The target was a DUF86 domain-containing protein from an Anaerolineae bacterium, possibly just one domain of it.

Target sequence: MTALKQLVDDLVRKTSDVETYTAEGRTAFFADTRTQDAVIRCYEVIGEAVKRMPKAFLARFPEVDWQAVAGFRDFLIHRYDKVDLEIVWAAVEQLPALRSVVETMAADPEVLADDEADFI

The starting design was a 76-residue helical minibinder: MIEELLRRLREAPTPDEFNAVVDELIEFVRERYREFSERELYYLAYQILAFAASRDPGRAEEMYEVFRELLEELNQ

The two are predicted to dock like this:
């Protein structure tokens, strides 16, 4: 089982990646299939990380619908040949709210304590 | 109305109750999709499908096909 710190680090990295990949905006996103594929992959990794996190930990951050975040991954993997990019972009429009919570999670004492176990 | 249906979907304790809410959502969207802008429909689709896919991928597929049909009709 991956440590909580590693799962939160995955969220930090992948939400940052989505932000970077979409920084040029909606028009650029819809014009570039490589960017589209990269963003979709990021949401798959994000959802997988959320699925592996303890439910009690996620419950401490109710601002985000974590079941929906995990479920979006399930939707993407079942629809890989029919993904509507407008639905993906709707998820991107919610990214600032998700990133805000993920940054709070990364600073949480429980996550920081998990990392410290490596020195003992 | 739509907010209440979304709340009930998230809080449905059993598969039977989840599926009943999904049926209500499908009926609601089929009857009233023209009350939403295209952007609002895409955001609504994201909220519903992301959650439904975690509970029942087959129902999520069905709901996605309904949304796609209605978005095409909205764009005529």
């Amino acid at each position: 089982m991956t440590a909580l710190k590693q799962l939160v680090d995955d969220l930090v990295r992948k939400t940052s990646d989505v932000e970077t990949y979409t920084a040029e905006g909606r028009t650029a996103f819809f014009a570039d299939t490589r960017t589209q594929d990269a963003v979709i992959r990021c949401y798959e990794v994000i959802g997988e990380a959320v699925k592996r996190m303890p439910k009690a930990f996620l419950a401490r951050f109710p601002e985000v619908d974590w079941q929906a975040v995990a479920g979006f991954r399930d939707f993407l993997i079942h629809r890989y040949d029919k993904v509507d990019l407008e639905i993906v972009w709707a998820a991107v429009e919610q990214l600032p709210a998700l990133r805000s919570v993920v940054e709070t999670m990364a600073a949480d004492p429980e996550v920081l304590a998990d990392d410290e176990a490596d020195f003992i | 109305m739509i907010e209440e249906l979304l709340r009930r979907l998230r809080e449905a304790p059993t598969p039977d109750e989840f599926n009943a809410v999904v049926d209500e959502l499908i009926e609601f969207v089929r009857e009233r999709y023209r009350e939403f802008s295209e952007r609002e429909l895409y955001y609504l689709a994201y909220q519903i499908l992301a959650f439904a896919a975690s509970r029942d991928p087959g129902r999520a597929e069905e709901m996605y096909e309904v949304f796609r049909e209605l978005l095409e009709e909205l764009n005529q």

The site ran from target Asp65 to Gln94, across two helical stretches and the loop between them. It offered nonpolar side chains, including Ala68, Phe72, Phe75 and Ile87, alongside charged ones such as Asp74, Arg79 and Asp84. All structures and outcomes here were predicted by a model, and none was measured.

## Leu49 and Glu65

The first mutant changed binder leucine 49 to lysine and glutamate 65 to methionine. Leu49 had packed against target Phe75, and Glu65 had formed a salt bridge with target Arg79. The result was a predicted loss, and the model could not place the binder reliably. Putting a charge against an aromatic ring or removing the salt bridge could each have been responsible.

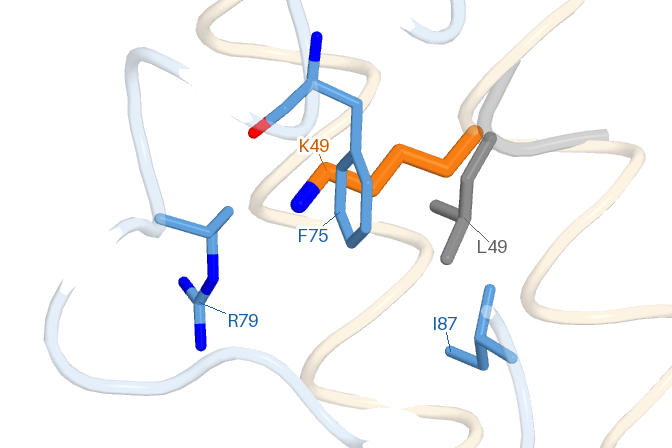
Leucine 49 to lysine, overlaid on the earlier pose near target Phe75, Arg79 and Ile87, with the old side chain gray, the new one orange and target residues blue. These views use one predicted model apiece and draw its polar contacts as dashes; the text follows the consensus of the predictions, so the two can differ.

## Ser54 and Tyr64

Binder serine 54 to lysine was paired with tyrosine 64 to valine. Ser54 had hydrogen-bonded to target Gln67, while Tyr64 had touched target Phe75, Arg79, Asp84 and Ile87 and bonded to the Lys82 backbone. This mutant was predicted to bind worse, and its position on the target was uncertain. Valine may have been too short to stand in for the ring, though lysine could also have contributed.

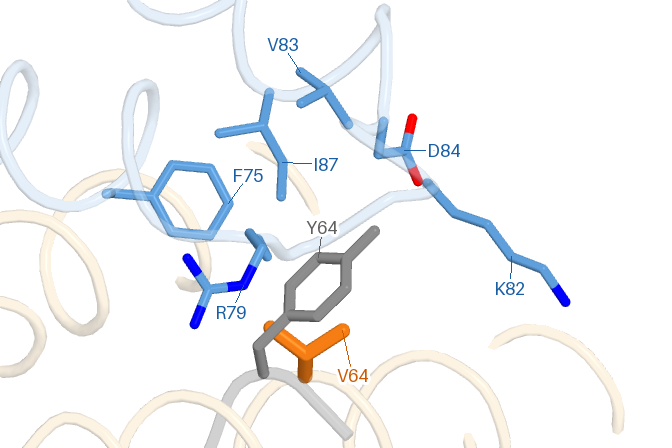
Tyrosine 64 to valine, with target Phe75, Arg79, Asp84 and Ile87.

## Tyr43 and Tyr46

The binder replacements were tyrosine 43 to isoleucine and tyrosine 46 to asparagine. Tyr43 had rested on target Gln94, and Tyr46 on target Phe72, Ile87, Ala90 and Ala91. The pair was expected to hurt, and no dependable pose emerged. A small polar amide was probably poor cover for that nonpolar patch.

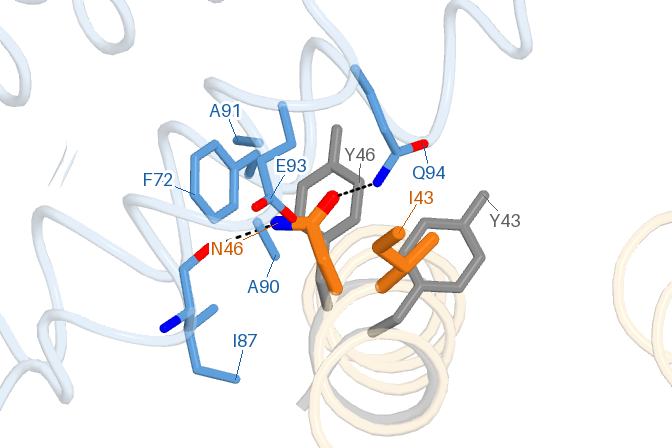
Tyrosine 46 to asparagine and tyrosine 43 to isoleucine, with target Phe72, Ile87 and Gln94.

## Phe51

Binder phenylalanine 51 to leucine altered a side chain that lay against target Gln67. It brought a large predicted gain and became the working design. Leu51 touched both Gln67 and Ala68, and binder Arg10 gained a backbone hydrogen bond with Gln67, although binder Tyr42 left target Asp84 and Tyr64 lost its bond to target Lys82. The smaller, still nonpolar side chain probably seated better.

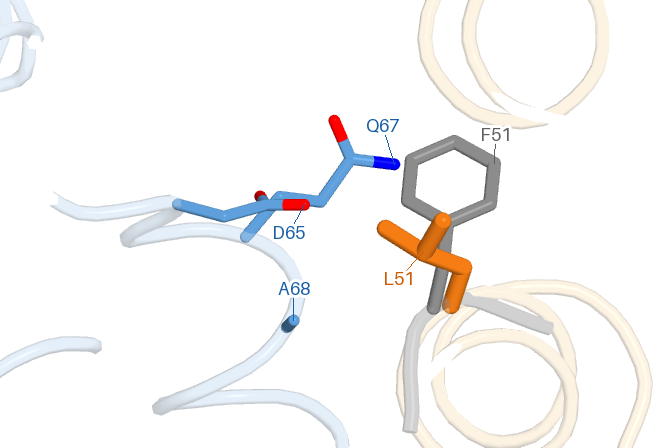
Phenylalanine 51 to leucine, with target Asp65, Gln67 and Ala68.

## Asp16 and Tyr43

This mutant combined binder aspartate 16 to glutamate with tyrosine 43 to alanine. Asp16 had no steady target contact, and Tyr43 had leaned on target Gln94. Predicted binding was about the same, so neither replacement was kept. Glu16 stayed off the target and Ala43 only grazed target Ala90, suggesting that the ring at 43 was dispensable here.

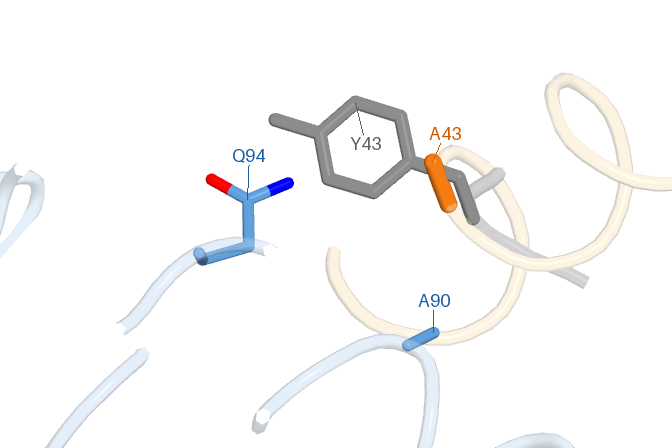
Tyrosine 43 to alanine, with target Ala90 and Gln94.

## Glu61 and Tyr64

Binder glutamate 61 to aspartate came with tyrosine 64 to histidine. Glu61 had paired with target Arg79, and Tyr64 had spanned target Phe75, Arg79, Asp84 and Ile87. The mutant was predicted to bind better and became the working design. Asp61 kept the salt bridge, packed against Arg79 and target His78, and hydrogen-bonded to His78. His64 stayed on Phe75 and Arg79, bonding to the latter. Shorter polar groups may have suited this edge of the site.

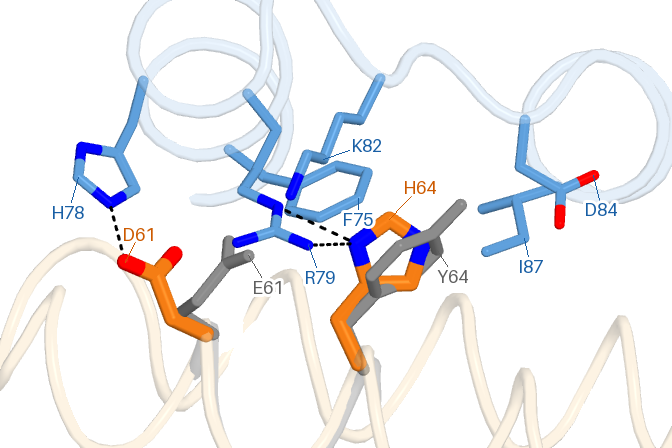
Tyrosine 64 to histidine and glutamate 61 to aspartate, with target Phe75, His78 and Arg79.

## Gln47 and Leu49

Next came binder glutamine 47 to asparagine and leucine 49 to valine. Gln47 had no lasting target contact, and Leu49 had sat on target Phe75. By the model, this mutant was less likely to bind. Val49 still met Phe75 and Asn47 brushed target Gln94, but binder Arg10 lost its bond with target Gln67, and Ala45 left target Ile87. The binder may have shifted unfavorably.

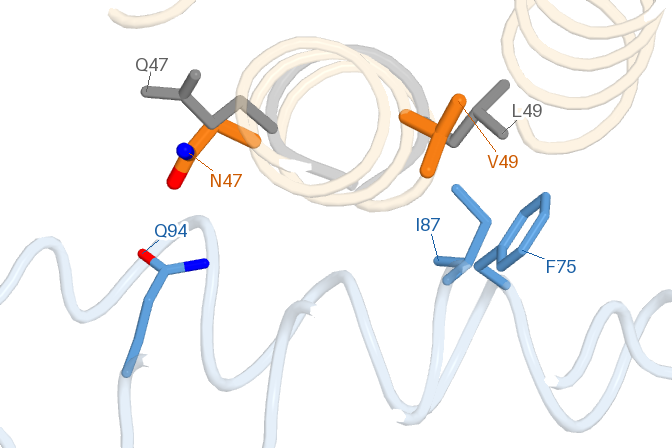
Leucine 49 to valine and glutamine 47 to asparagine, with target Phe75, Ile87 and Gln94.

## Arg10 and Arg68

The binder received arginine 10 to phenylalanine and arginine 68 to asparagine. Arg10 had a salt bridge with target Asp65 and a backbone bond with target Gln67, while Arg68 sat near the like charge of target Arg79. A large predicted loss followed. Phe10 merely packed on Gln67, and Asn68 grazed target Asp84. Losing Arg10's polar links probably outweighed any relief from repulsion.

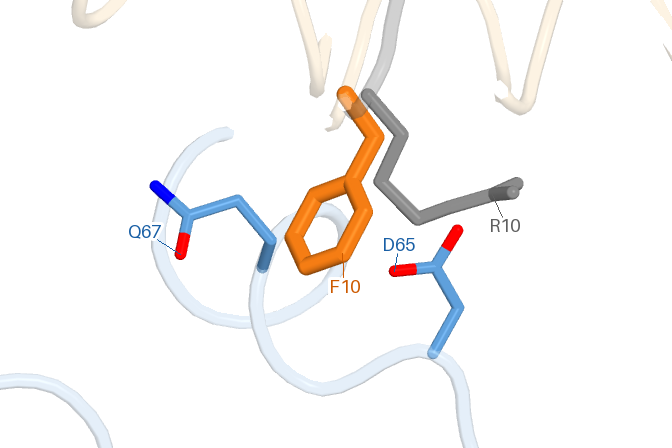
Arginine 10 to phenylalanine, with target Asp65 and Gln67.

## Pro13

Binder proline 13 to alanine changed a loop residue with no steady target contact. The prediction was essentially unchanged, and the working design stayed. Ala13 also remained clear of the target, which probably explained the indifference.

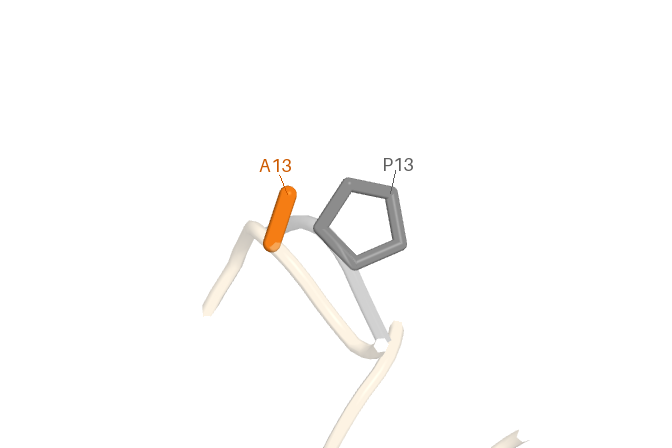
Proline 13 to alanine, with no target residue close enough to draw.

## Ala50 and Glu65

Binder alanine 50 to glycine accompanied glutamate 65 to aspartate. Ala50 had nestled against target Ala68 and Phe72, and Glu65 had paired with target Arg79. Together they were expected to hurt. Asp65 kept the salt bridge, whereas Gly50 only skimmed target Gln67, Ala68, Gly71 and Phe72. Glycine was the likelier cause, since it removed a packing methyl group and tends to destabilize helices.

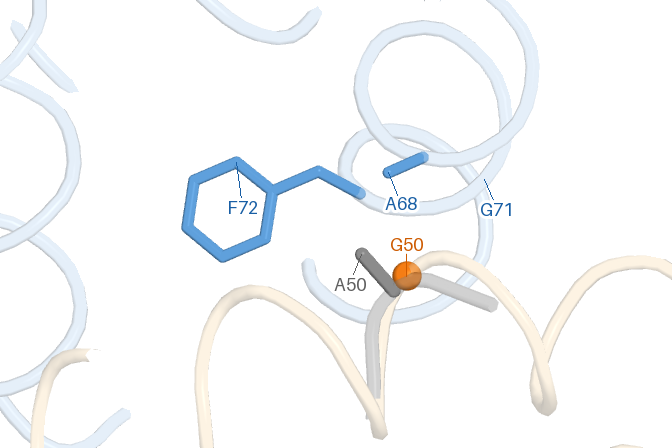
Alanine 50 to glycine, with target Ala68, Gly71 and Phe72.

## Leu49 and Ala50

Binder leucine 49 to valine and alanine 50 to glycine trimmed neighbors that had covered target Phe75, Ala68 and Phe72. The model predicted worse binding. Val49 reached both phenylalanines, but Gly50 made only glancing contact, and binder Arg10 lost its bond with target Gln67. Valine apparently could not make up for the missing methyl group.

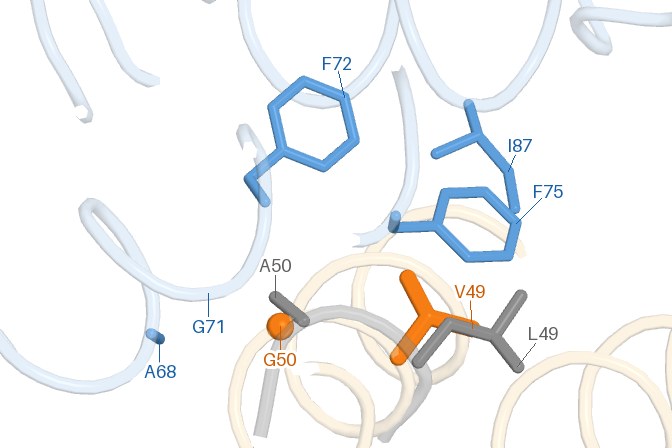
Alanine 50 to glycine and leucine 49 to valine, with target Ala68, Phe72 and Phe75.

## Tyr46 and Pro57

This mutant carried binder tyrosine 46 to aspartate and proline 57 to tyrosine. Tyr46 had packed on target Phe72 and Ala91, and Pro57 on target His78. It was far less likely to bind, by the model. Asp46 touched target Ile87 and Ala91 but missed Phe72, and both Tyr57 and binder Asp61 lost hold of His78. A charge on the nonpolar patch and the disruption at His78 were both plausible causes.

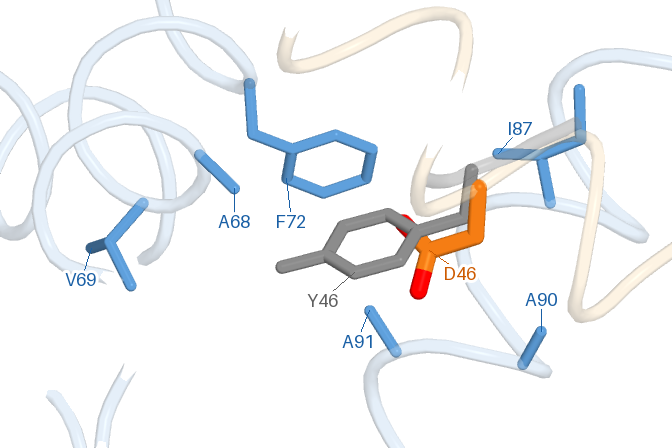
Tyrosine 46 to aspartate, with target Phe72, Ile87 and Ala91.

## Leu49 and His64

Binder leucine 49 to valine was joined by histidine 64 to tyrosine. Both old residues had touched target Phe75, and His64 had also hydrogen-bonded to target Arg79. The outcome was a predicted loss. Val49 kept Phe75, and Tyr64 extended to target Ile87 and Asp84, bonding to Asp84 in place of Arg79. Broader contact did not help, perhaps because binder Arg10 lost its bond with target Gln67 and Ala45 left Ile87.

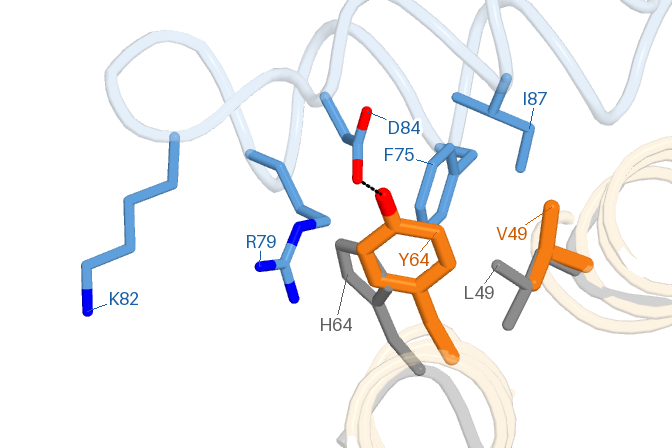
Histidine 64 to tyrosine and leucine 49 to valine, with target Phe75, Arg79, Asp84 and Ile87.

## Tyr43 and Tyr46 again

Binder tyrosine 43 to asparagine and tyrosine 46 to isoleucine replaced the rings lying on target Gln94 and on target Phe72 and Ala91, respectively. Predicted binding was much worse. Asn43 hydrogen-bonded to Gln94, and Ile46 touched Phe72, Ala90 and Ala91, so the new contacts hardly explained the drop. Position 46 may have needed a broad aromatic ring beyond mere nonpolar character.

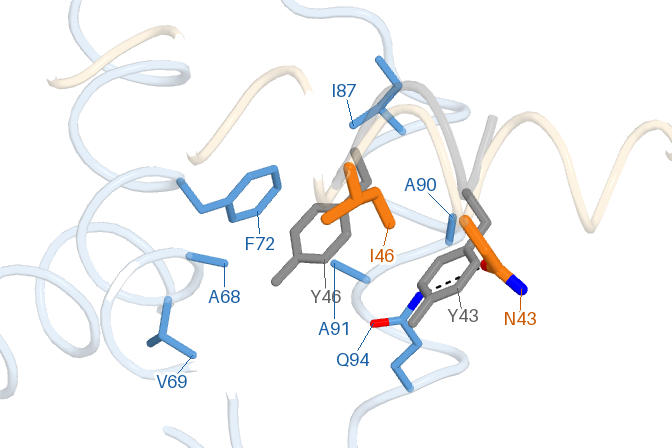
Tyrosine 46 to isoleucine and tyrosine 43 to asparagine, with target Phe72, Ala91 and Gln94.

## Tyr43 and Leu51

The binder replacements were tyrosine 43 to phenylalanine and leucine 51 to glutamine. Tyr43 had met target Gln94, and Leu51 target Gln67 and Ala68. They were expected to hurt badly. Phe43 kept its contact, but Gln51 lost Ala68, and binder Arg10 lost its salt bridge to target Asp65 and its bond with Gln67. The polar side chain at 51 probably unsettled this corner.

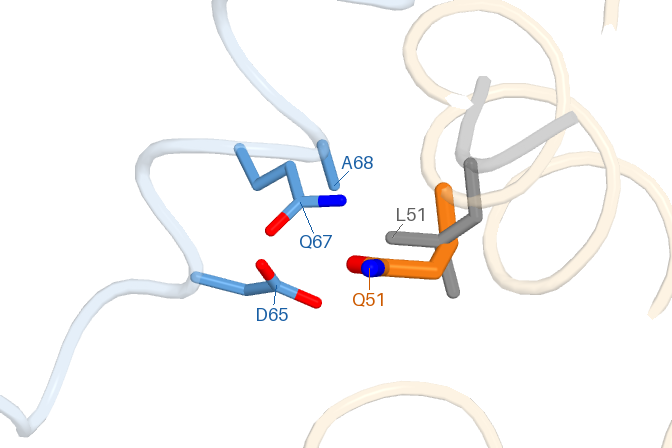
Leucine 51 to glutamine, with target Asp65, Gln67 and Ala68.

## Leu49 and Glu65 again

Binder leucine 49 to valine and glutamate 65 to aspartate shortened the residues facing target Phe75 and Arg79, respectively. The mutant was more likely to bind, by the model, and became the working design. Both contacts survived, while binder Tyr46 gained target Ile87, Ala60 reached Phe75, and Ser54 hydrogen-bonded to target Asp74. The shorter pair may have let the helices settle closer. Each had appeared in losing mutants, so neither could be credited alone.

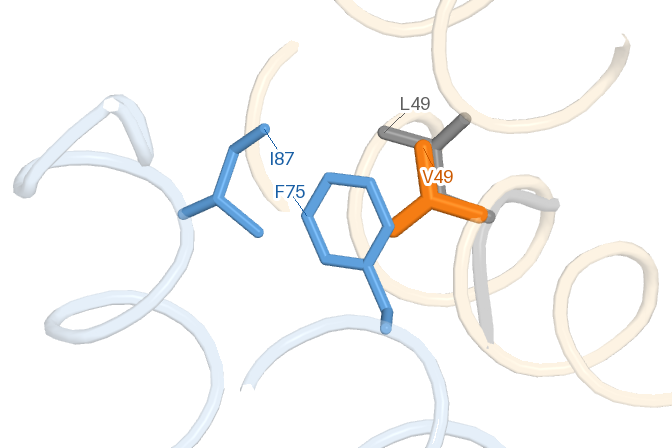
Leucine 49 to valine, with target Phe75 and Ile87.

## Arg32 and Ala50

Binder arginine 32 to histidine was combined with alanine 50 to glycine. Arg32 had no steady target contact, while Ala50 had packed on target Ala68 and Phe72. This gave a large predicted loss. His32 stayed off the target, Gly50 made only faint contact, and the new links from binder Ser54 and Ala60 vanished. Glycine again seemed the likelier cause.

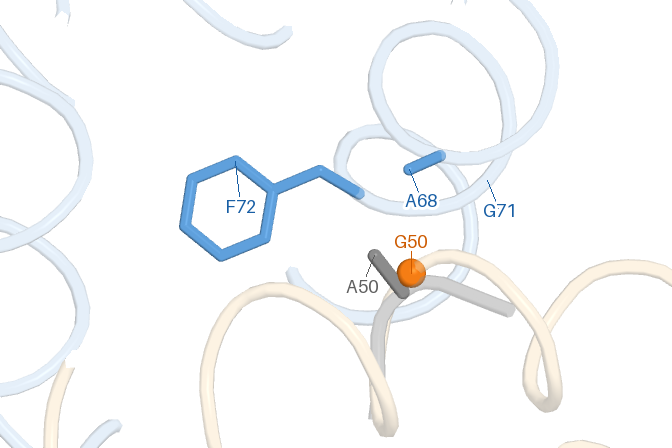
Alanine 50 to glycine, with target Ala68, Gly71 and Phe72.

## Tyr43 and Asn75

Binder tyrosine 43 to alanine came with asparagine 75 to arginine. Tyr43 had rested on target Gln94, and Asn75 had no regular partner on the target. The mutant was predicted to bind worse. Ala43 brushed target Ala90 and Gln94, and Arg75 scarcely reached target Glu86. Since Ala43 had been tolerated earlier, the arginine or the changed background may have mattered.

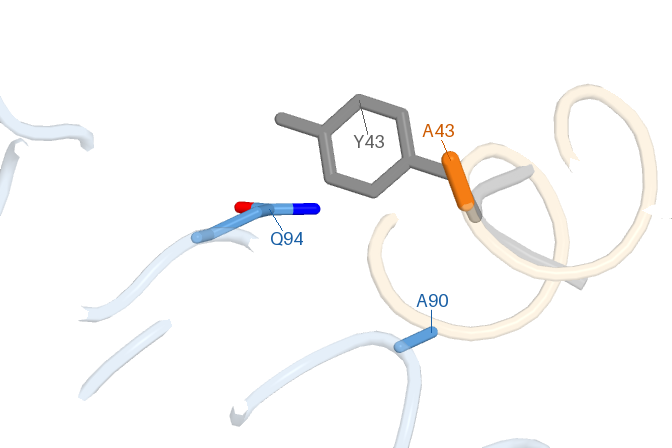
Tyrosine 43 to alanine, with target Ala90 and Gln94.

## The resulting design

The best design carried phenylalanine 51 to leucine, glutamate 61 to aspartate, tyrosine 64 to histidine, leucine 49 to valine and glutamate 65 to aspartate. It was predicted to bind far better than the start, with a confidently modelled interface.

Its sequence: MIEELLRRLREAPTPDEFNAVVDELIEFVRERYREFSERELYYLAYQIVALAASRDPGRADEMHDVFRELLEELNQ

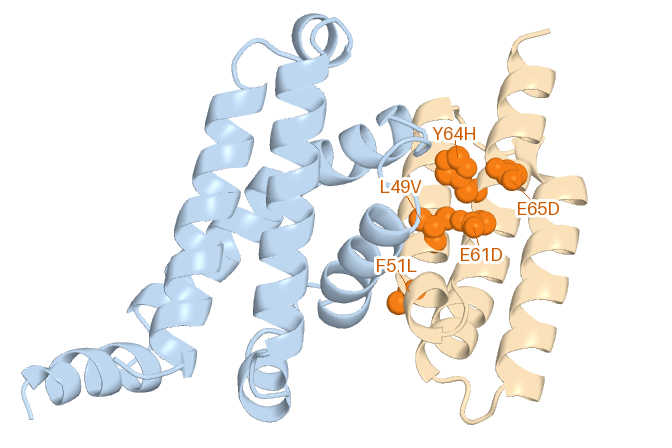
The whole final complex, with the target pale blue, the binder pale orange and side chains that differed from the start as orange spheres.

## What the target wanted

The predictions favored close nonpolar packing in the center: binder Tyr46 on target Phe72, Ile87 and Ala91, Ala50 on Ala68 and Phe72, and Leu51 on Gln67 and Ala68. Leucine at 51 was the only gain traced to a single replacement. Position 49 suited a nonpolar side chain against target Phe75, with valine favored only alongside binder Asp65.

Around the edge, the predictions favored short polar partners, with binder Asp61 and Asp65 at target Arg79 and His64 between target Phe75 and the loop. Binder Arg10 paired with target Asp65 and Gln67, and Ser54 with target Asp74.

Changes at binder positions 13 and 16 made little predicted difference, and 43 tolerated alanine in one background. Although tested only alongside other replacements, the choices the predictions argued against were glycine at 50, a nonaromatic residue at 46, glutamine at 51, lysine at 49, valine at 64 and removal of Arg10.